Edits to a nanobody directed at FeoA

The target is subunit A of the ferrous iron transporter FeoAB from Gammaproteobacteria.

Target sequence: MTSQPLNSIPVGHKVRLNAIQGGRQLTRRLLALGISLGSEFEVINHRDHGVVVAREQNRVALGSGIASKLSVELLD

Starting nanobody: EVQLVESGGGLVQPGGSLRLSCAASGRTSSIDFVGWFRQAPGQEREFVALIDWSDGSTDYSDSAKGRFTISRDNAKNTVYLQMNSLKPEDTGVYFCAAALDSPRQKFYWGQGTQVTVSS

Predicted complex (target, then binder):
Amino acid sequence: MTSQPLNSIPVGHKVRLNAIQGGRQLTRRLLALGISLGSEFEVINHRDHGVVVAREQNRVALGSGIASKLSVELLD
Amino acid sequence: EVQLVESGGGLVQPGGSLRLSCAASGRTSSIDFVGWFRQAPGQEREFVALIDWSDGSTDYSDSAKGRFTISRDNAKNTVYLQMNSLKPEDTGVYFCAAALDSPRQKFYWGQGTQVTVSS
Repeated sequence: MTSQPLNSIPVGHKVRLNAIQGGRQLTRRLLALGISLGSEFEVINHRDHGVVVAREQNRVALGSGIASKLSVELLD
Repeated sequence: EVQLVESGGGLVQPGGSLRLSCAASGRTSSIDFVGWFRQAPGQEREFVALIDWSDGSTDYSDSAKGRFTISRDNAKNTVYLQMNSLKPEDTGVYFCAAALDSPRQKFYWGQGTQVTVSS
């Protein structure tokens, strides 16, 4: 199993969230964004200090503080 | 190991109101947050509201602000979503979700309750 920070994933790859490296407040923010363990999304852009990911019909911008704390596995 | 059961969905006219309930069982003493999400056909699940178990504070999506209220019953392990001024775009399956203090990274989901806003 190869797990790495979301912000290290190249554009165009699909990933699954398998760990959140944060506490209670990060969990609250992720829940409000609809992101949980097992969520799958594609990295579509890197900009500034963060990552833009896409789920089926929505795009979500994640700042570096969040993106670096999300451990993902490649699906492709 | 928390089970969530939603209820209270139904058919309502535009401008109407519904109150959804989310009954929690199992390890309910470990709950950190409960939230409500909704999913319309062909769309992904979107955040509606959450309530913090420790202090009762709440967050709402932009679409829910001013129209929906999340609350909990202190005597029961039940969370409510009061939905007022309903619009056709509120149509969808509404899910509650719980995040526990251990394991913190796992979310537990209910089965969903259908809300239909239509004349």

All structures and changes in binding described here are computed predictions, not laboratory measurements.

The first variant puts asparagine in place of Ser54 in the nanobody's CDR2 (numbering is sequential along each chain). The serine hydrogen-bonds to the target's Arg24. Predicted affinity is about unchanged, and the starting design is kept. Asn54 rests against Arg24 without that bond, and the binder's Gln105 loses contact with the target's Leu37, so neither interaction seems essential.

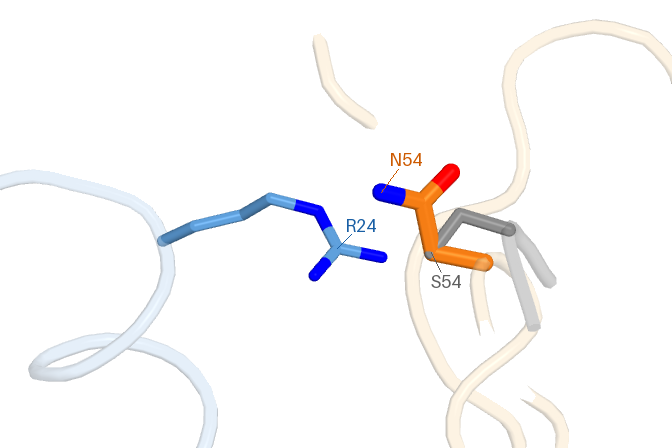
Asparagine (orange) in place of Ser54 (gray), beside the target's Arg24 (blue). Throughout, dashed lines are the polar contacts of just the one model drawn; a bond that most other predictions lack is treated as absent in the text.

The next variant has leucine in place of Phe33 in CDR1, with glutamate in place of Asp52 and arginine in place of Ser57 in CDR2. Phe33 lies against the target's Arg24, Thr27 and Arg28, Asp52 forms salt bridges with both arginines, and Ser57 hydrogen-bonds to Arg28. The variant ranks far lower, with no reliable placement on the target. A positive charge near Arg28 may be repelled, but the three effects cannot be separated.

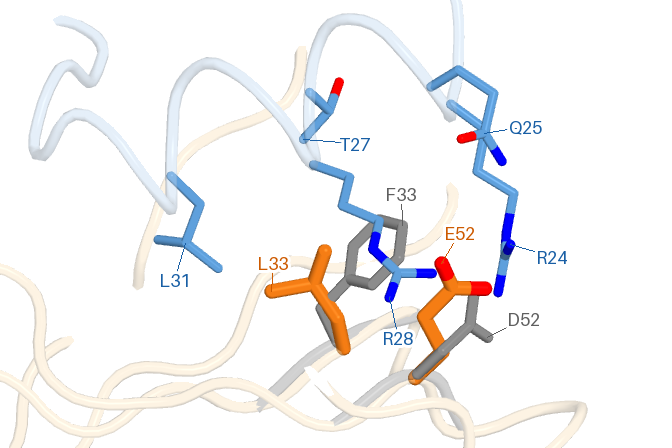
Leu33 and Glu52 overlaid on the earlier pose, near the target's Arg24, Thr27, Arg28 and Leu31.

Tyrosine in place of Ser57 is paired with leucine in place of Gln105 in CDR3. The serine bonds to the target's Arg28, and the glutamine touches its Leu37. Predicted affinity falls. The modelled complex is too uncertain to show which edit is responsible.

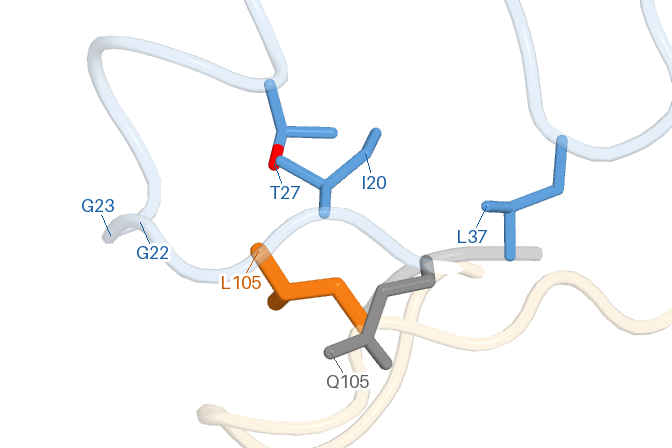
Leucine in place of Gln105, with the target's Ile20, Thr27 and Leu37.

Lysine in place of Arg104 alters a CDR3 residue that lies against the target's Gly23. This variant ranks about level with the starting design and is not kept. Lys104 only grazes the target's Gly22 and Gly23, suggesting that arginine offers little here that lysine cannot.

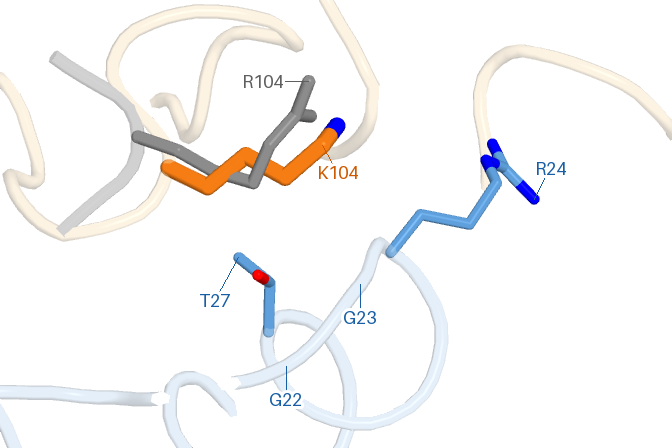
Lysine in place of Arg104, near the target's Gly22 and Gly23.

Tyrosine in place of Ser57, the hydrogen-bond partner of the target's Arg28, is then tried alone. Predicted affinity falls sharply, and no dependable binding arrangement emerges. A small hydroxyl side chain probably suits Arg28 better than one that holds its hydroxyl beyond a bulky ring.

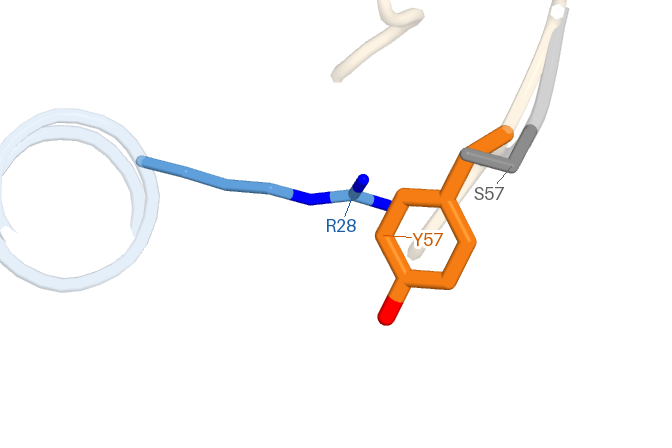
Tyr57 overlaid on the earlier pose, beside the target's Arg28.

Lysine in place of Arg104 is now combined with leucine in place of Gln105. The old residues touch the target's Gly23 and Leu37, respectively. The variant ranks higher and becomes the best design so far. Lys104 meets the target's Ile20 and hydrogen-bonds to its Gly22 backbone, while Leu105 settles among the target's Ile20, Thr27, Leu30, Ser36 and Leu37. The binder's Phe107 loses contact with Thr27. Since lysine alone was neutral, the gain likely comes from leucine filling a largely nonpolar patch, perhaps helped by lysine's new bond. The earlier loss with Leu105 therefore probably reflects Tyr57.

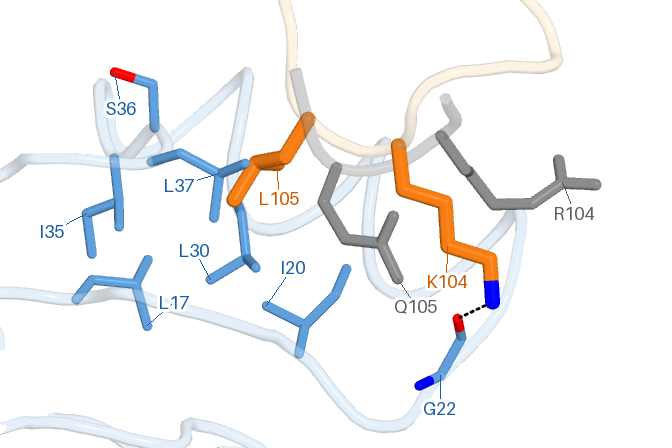
Lys104 and Leu105 with the target's Ile20, Gly22, Leu30, Ser36 and Leu37.

On this new background come asparagine in place of Ser54, tyrosine in place of Ser57 and valine in place of Phe107 in CDR3. The serines bond to the target's Arg24 and Arg28, respectively, and Phe107 contacts its Leu31 and Ser36. The combination ranks lower. Asn54 and Tyr57 touch their arginines without hydrogen bonds, and Val107 retains only Leu31. The binder's Asp59 loses its salt bridge to Arg28, and Lys104 lets go of the target's Ile20 and Gly22. The lost polar interactions may explain the decline, consistent with the earlier tyrosine result.

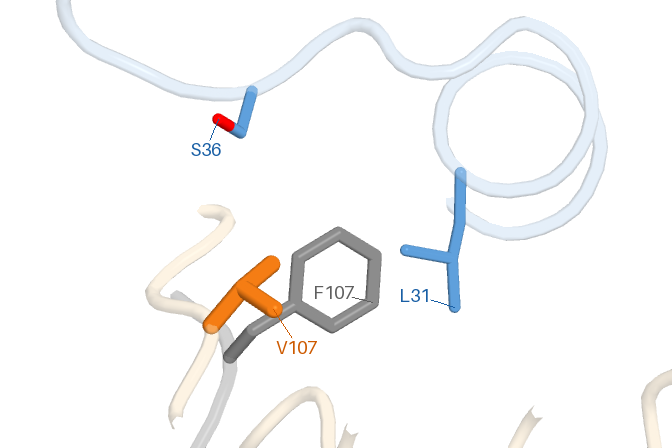
Valine in place of Phe107, beside the target's Leu31 and Ser36.

Another variant carries asparagine in place of Ser54, aspartate in place of Lys104 and histidine in place of Phe107. On the target, Ser54 bonds to Arg24, Lys104 engages Ile20 and Gly22, and Phe107 touches Leu31 and Ser36. Predicted affinity falls steeply, leaving the nanobody's position uncertain. The charge reversal or a more polar ring beside Leu31 could be responsible.

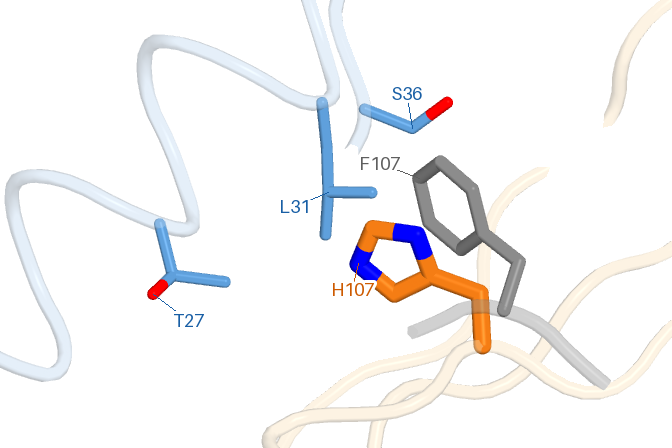
His107 overlaid on the earlier pose, with the target's Thr27, Leu31 and Ser36.

Leucine in place of Phe33 is next, as a single edit. In the best design so far, this ring spans Arg24, Thr27, Arg28 and Leu31 of the target's helix. The variant ranks far lower and yields no trustworthy complex. In this background, the smaller leucine may cover the helix too poorly.

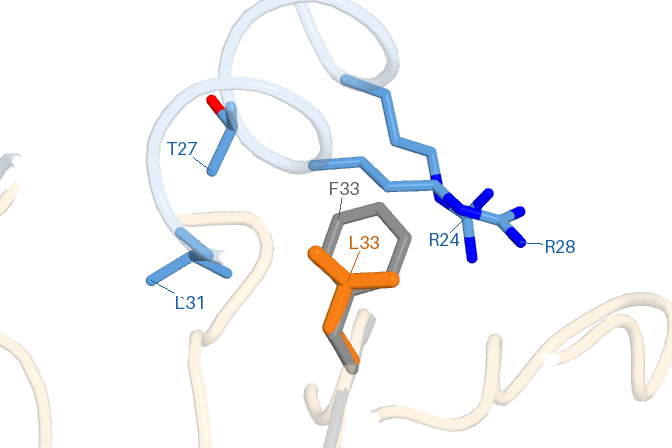
Leu33 overlaid on the earlier pose, against the target's Arg24, Thr27, Arg28 and Leu31.

Leucine in place of Phe33 then appears with glutamate in place of Trp53 in CDR2 and valine in place of Phe107. Phe33 covers the same helical stretch, Trp53 just brushes the target's Arg24, and Phe107 touches its Leu31 and Ser36. Predicted affinity rises greatly, and all three edits are carried forward. Leu33 contacts the target's Thr27, Arg28 and Leu31, Val107 touches Ser36, and Glu53 has no lasting partner. The binder's Pro103 takes over from Leu105 in lying against the target's Leu37, and its Asp32 loses some contact with Arg24.

These contacts do not readily explain the gain. Glu53 may favor the arginine-rich helix through longer-range attraction, or removing bulky rings may let the loops settle differently. Since Leu33 alone was harmful, one or both companion edits probably supply the benefit.

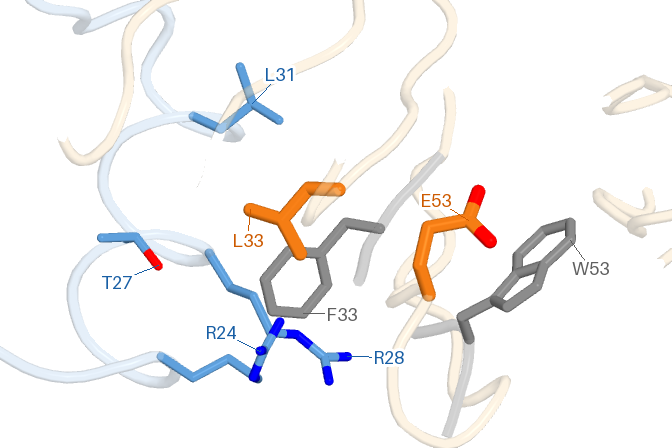
Leu33 and Glu53 with the target's Arg24, Thr27, Arg28 and Leu31.

Glutamine in place of Leu105 and phenylalanine in place of Val107 restore two starting residues. Leu105 sits against the target's Ile20, Thr27, Leu30 and Ser36 and shares a backbone hydrogen bond with its Leu37, while Val107 touches Ser36. This variant ranks far below the best design so far, without a well-defined binding mode. Putting a polar amide into the nonpolar patch is a plausible cost, although the ring at 107 may also contribute.

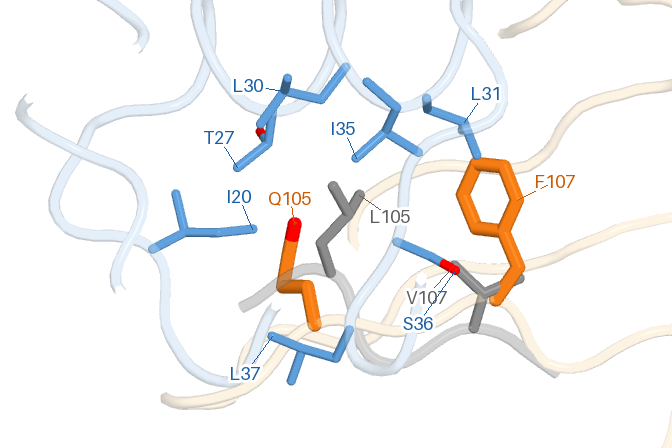
Gln105 and Phe107 overlaid on the earlier pose, near the target's Ile20, Leu30, Leu31, Ser36 and Leu37.

Glutamine in place of Ser57 comes with tyrosine in place of Lys106 in CDR3. Ser57 bonds to the target's Arg28, whereas Lys106 scarcely reaches its Leu37. A large fall in predicted affinity follows, and the new contacts cannot be read reliably. The result fits a preference for serine at 57, but Tyr106 is never tested separately.

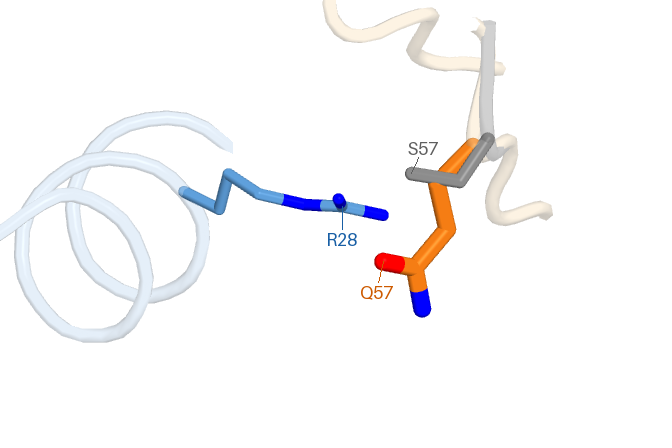
Gln57 overlaid on the earlier pose, beside the target's Arg28.

The following variant has asparagine in place of both Ser54 and Ser57, and proline in place of Lys104. Ser54 now only skims the target's Arg24, Ser57 bonds to its Arg28, and Lys104 bonds to its Gly22 backbone while touching Gly22 and Thr27. The variant ranks far lower, with its placement unresolved. Proline cannot donate lysine's hydrogen bond and may distort CDR3, and losing Ser57 could add to the cost.

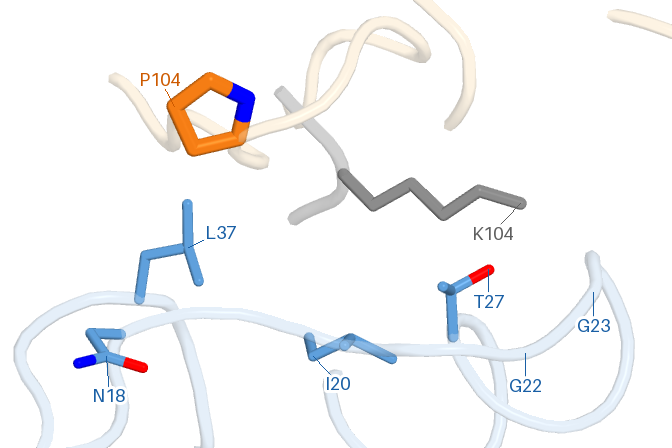
Pro104 overlaid on the earlier pose, near the target's Ile20, Gly22, Gly23 and Thr27.

Tyrosine in place of Asp52 is tried with lysine in place of Ser57. Asp52 forms salt bridges with the target's Arg24 and Arg28, and Ser57 bonds to the latter. Predicted affinity falls heavily, and the model finds no convincing complex. Removing a negative charge while adding a positive one probably makes CDR2 a poor match for these arginines.

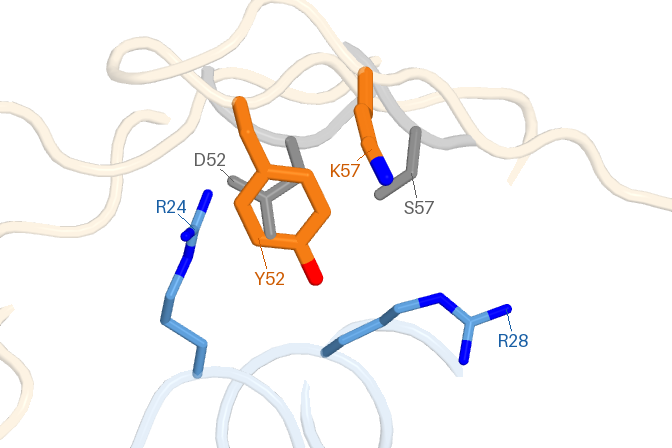
Tyr52 and Lys57 with the target's Arg24 and Arg28.

Phenylalanine in place of Leu33 returns the starting residue to a position now touching the target's Thr27, Arg28 and Leu31. The variant ranks higher and becomes the best design so far. The ring keeps those contacts and also reaches the target's Arg24, as the binder's Asp32 regains its fuller contact there. In the framework, the backbone of Gly42 gains a hydrogen bond to the target's Gln57, and Glu44 gains one to the backbone of the target's Glu56. Broader coverage of the helix likely explains why phenylalanine outranks leucine in both direct comparisons.

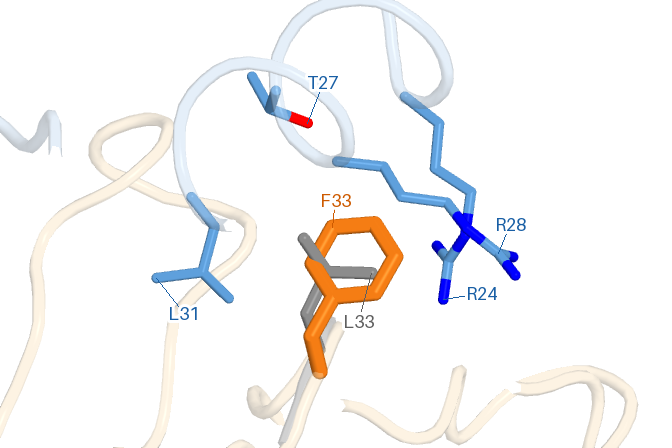
Phenylalanine in place of Leu33, against the target's Arg24, Thr27, Arg28 and Leu31.

Tyrosine in place of Leu50 changes a CDR2 residue that leans on the target's Arg28. Predicted affinity falls sharply, and the edit is not kept. No reliable structure shows why, but the larger ring may crowd the helix.

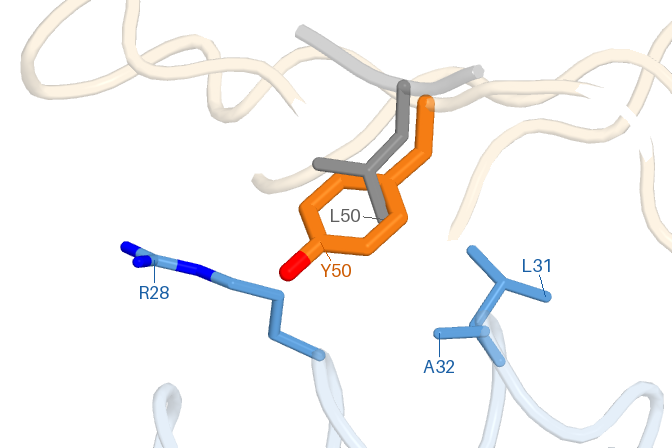
Tyrosine in place of Leu50, near the target's Arg28, Leu31 and Ala32.

The best design overall is the variant that restores Phe33. It differs from the starting nanobody by Glu53, Lys104, Leu105 and Val107, ranks far higher, and has a confidently predicted interface.

Final sequence: EVQLVESGGGLVQPGGSLRLSCAASGRTSSIDFVGWFRQAPGQEREFVALIDESDGSTDYSDSAKGRFTISRDNAKNTVYLQMNSLKPEDTGVYFCAAALDSPKLKVYWGQGTQVTVSS

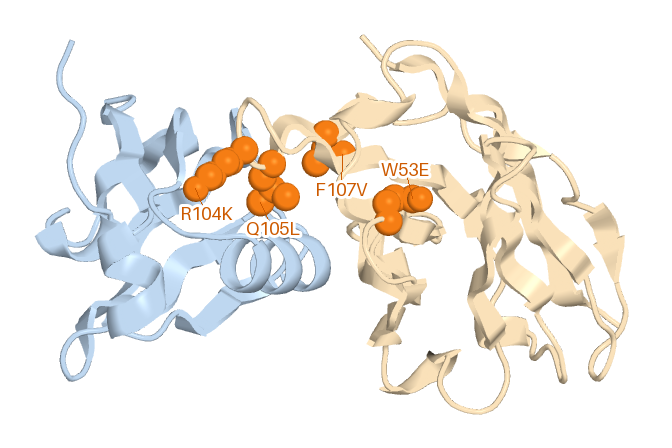
The whole final complex, with the target pale blue, the binder pale orange and the side chains that differ from the start as orange spheres.

The predictions favor a binder that meets the target's Arg24 and Arg28 with acidic side chains, here Asp32, Asp52 and Asp59, supported by a small hydrogen-bonding serine at 57. They favor phenylalanine at 33 across that helix and leucine over tyrosine at 50. The framework's Phe37 and Phe47 cover the target's Leu31 and Ala32, and its Glu44 pairs with the target's Arg55 and Asn58, although no edit tests these positions.

In CDR3, the predictions favor leucine at 105 against the target's Ile20 and Leu30, next to a lysine at 104 that reaches the target's Gly22 backbone. Glu53 and Val107 are favored together, with their separate contributions unknown. The predictions argue against leucine at 33, tyrosine at 50 and replacing Ser57, which accompanies a lower rank every time. Less certainly, because these edits come only in combinations, they also argue against replacing Asp52, adding positive charge opposite the target's arginines, and putting aspartate or proline at 104.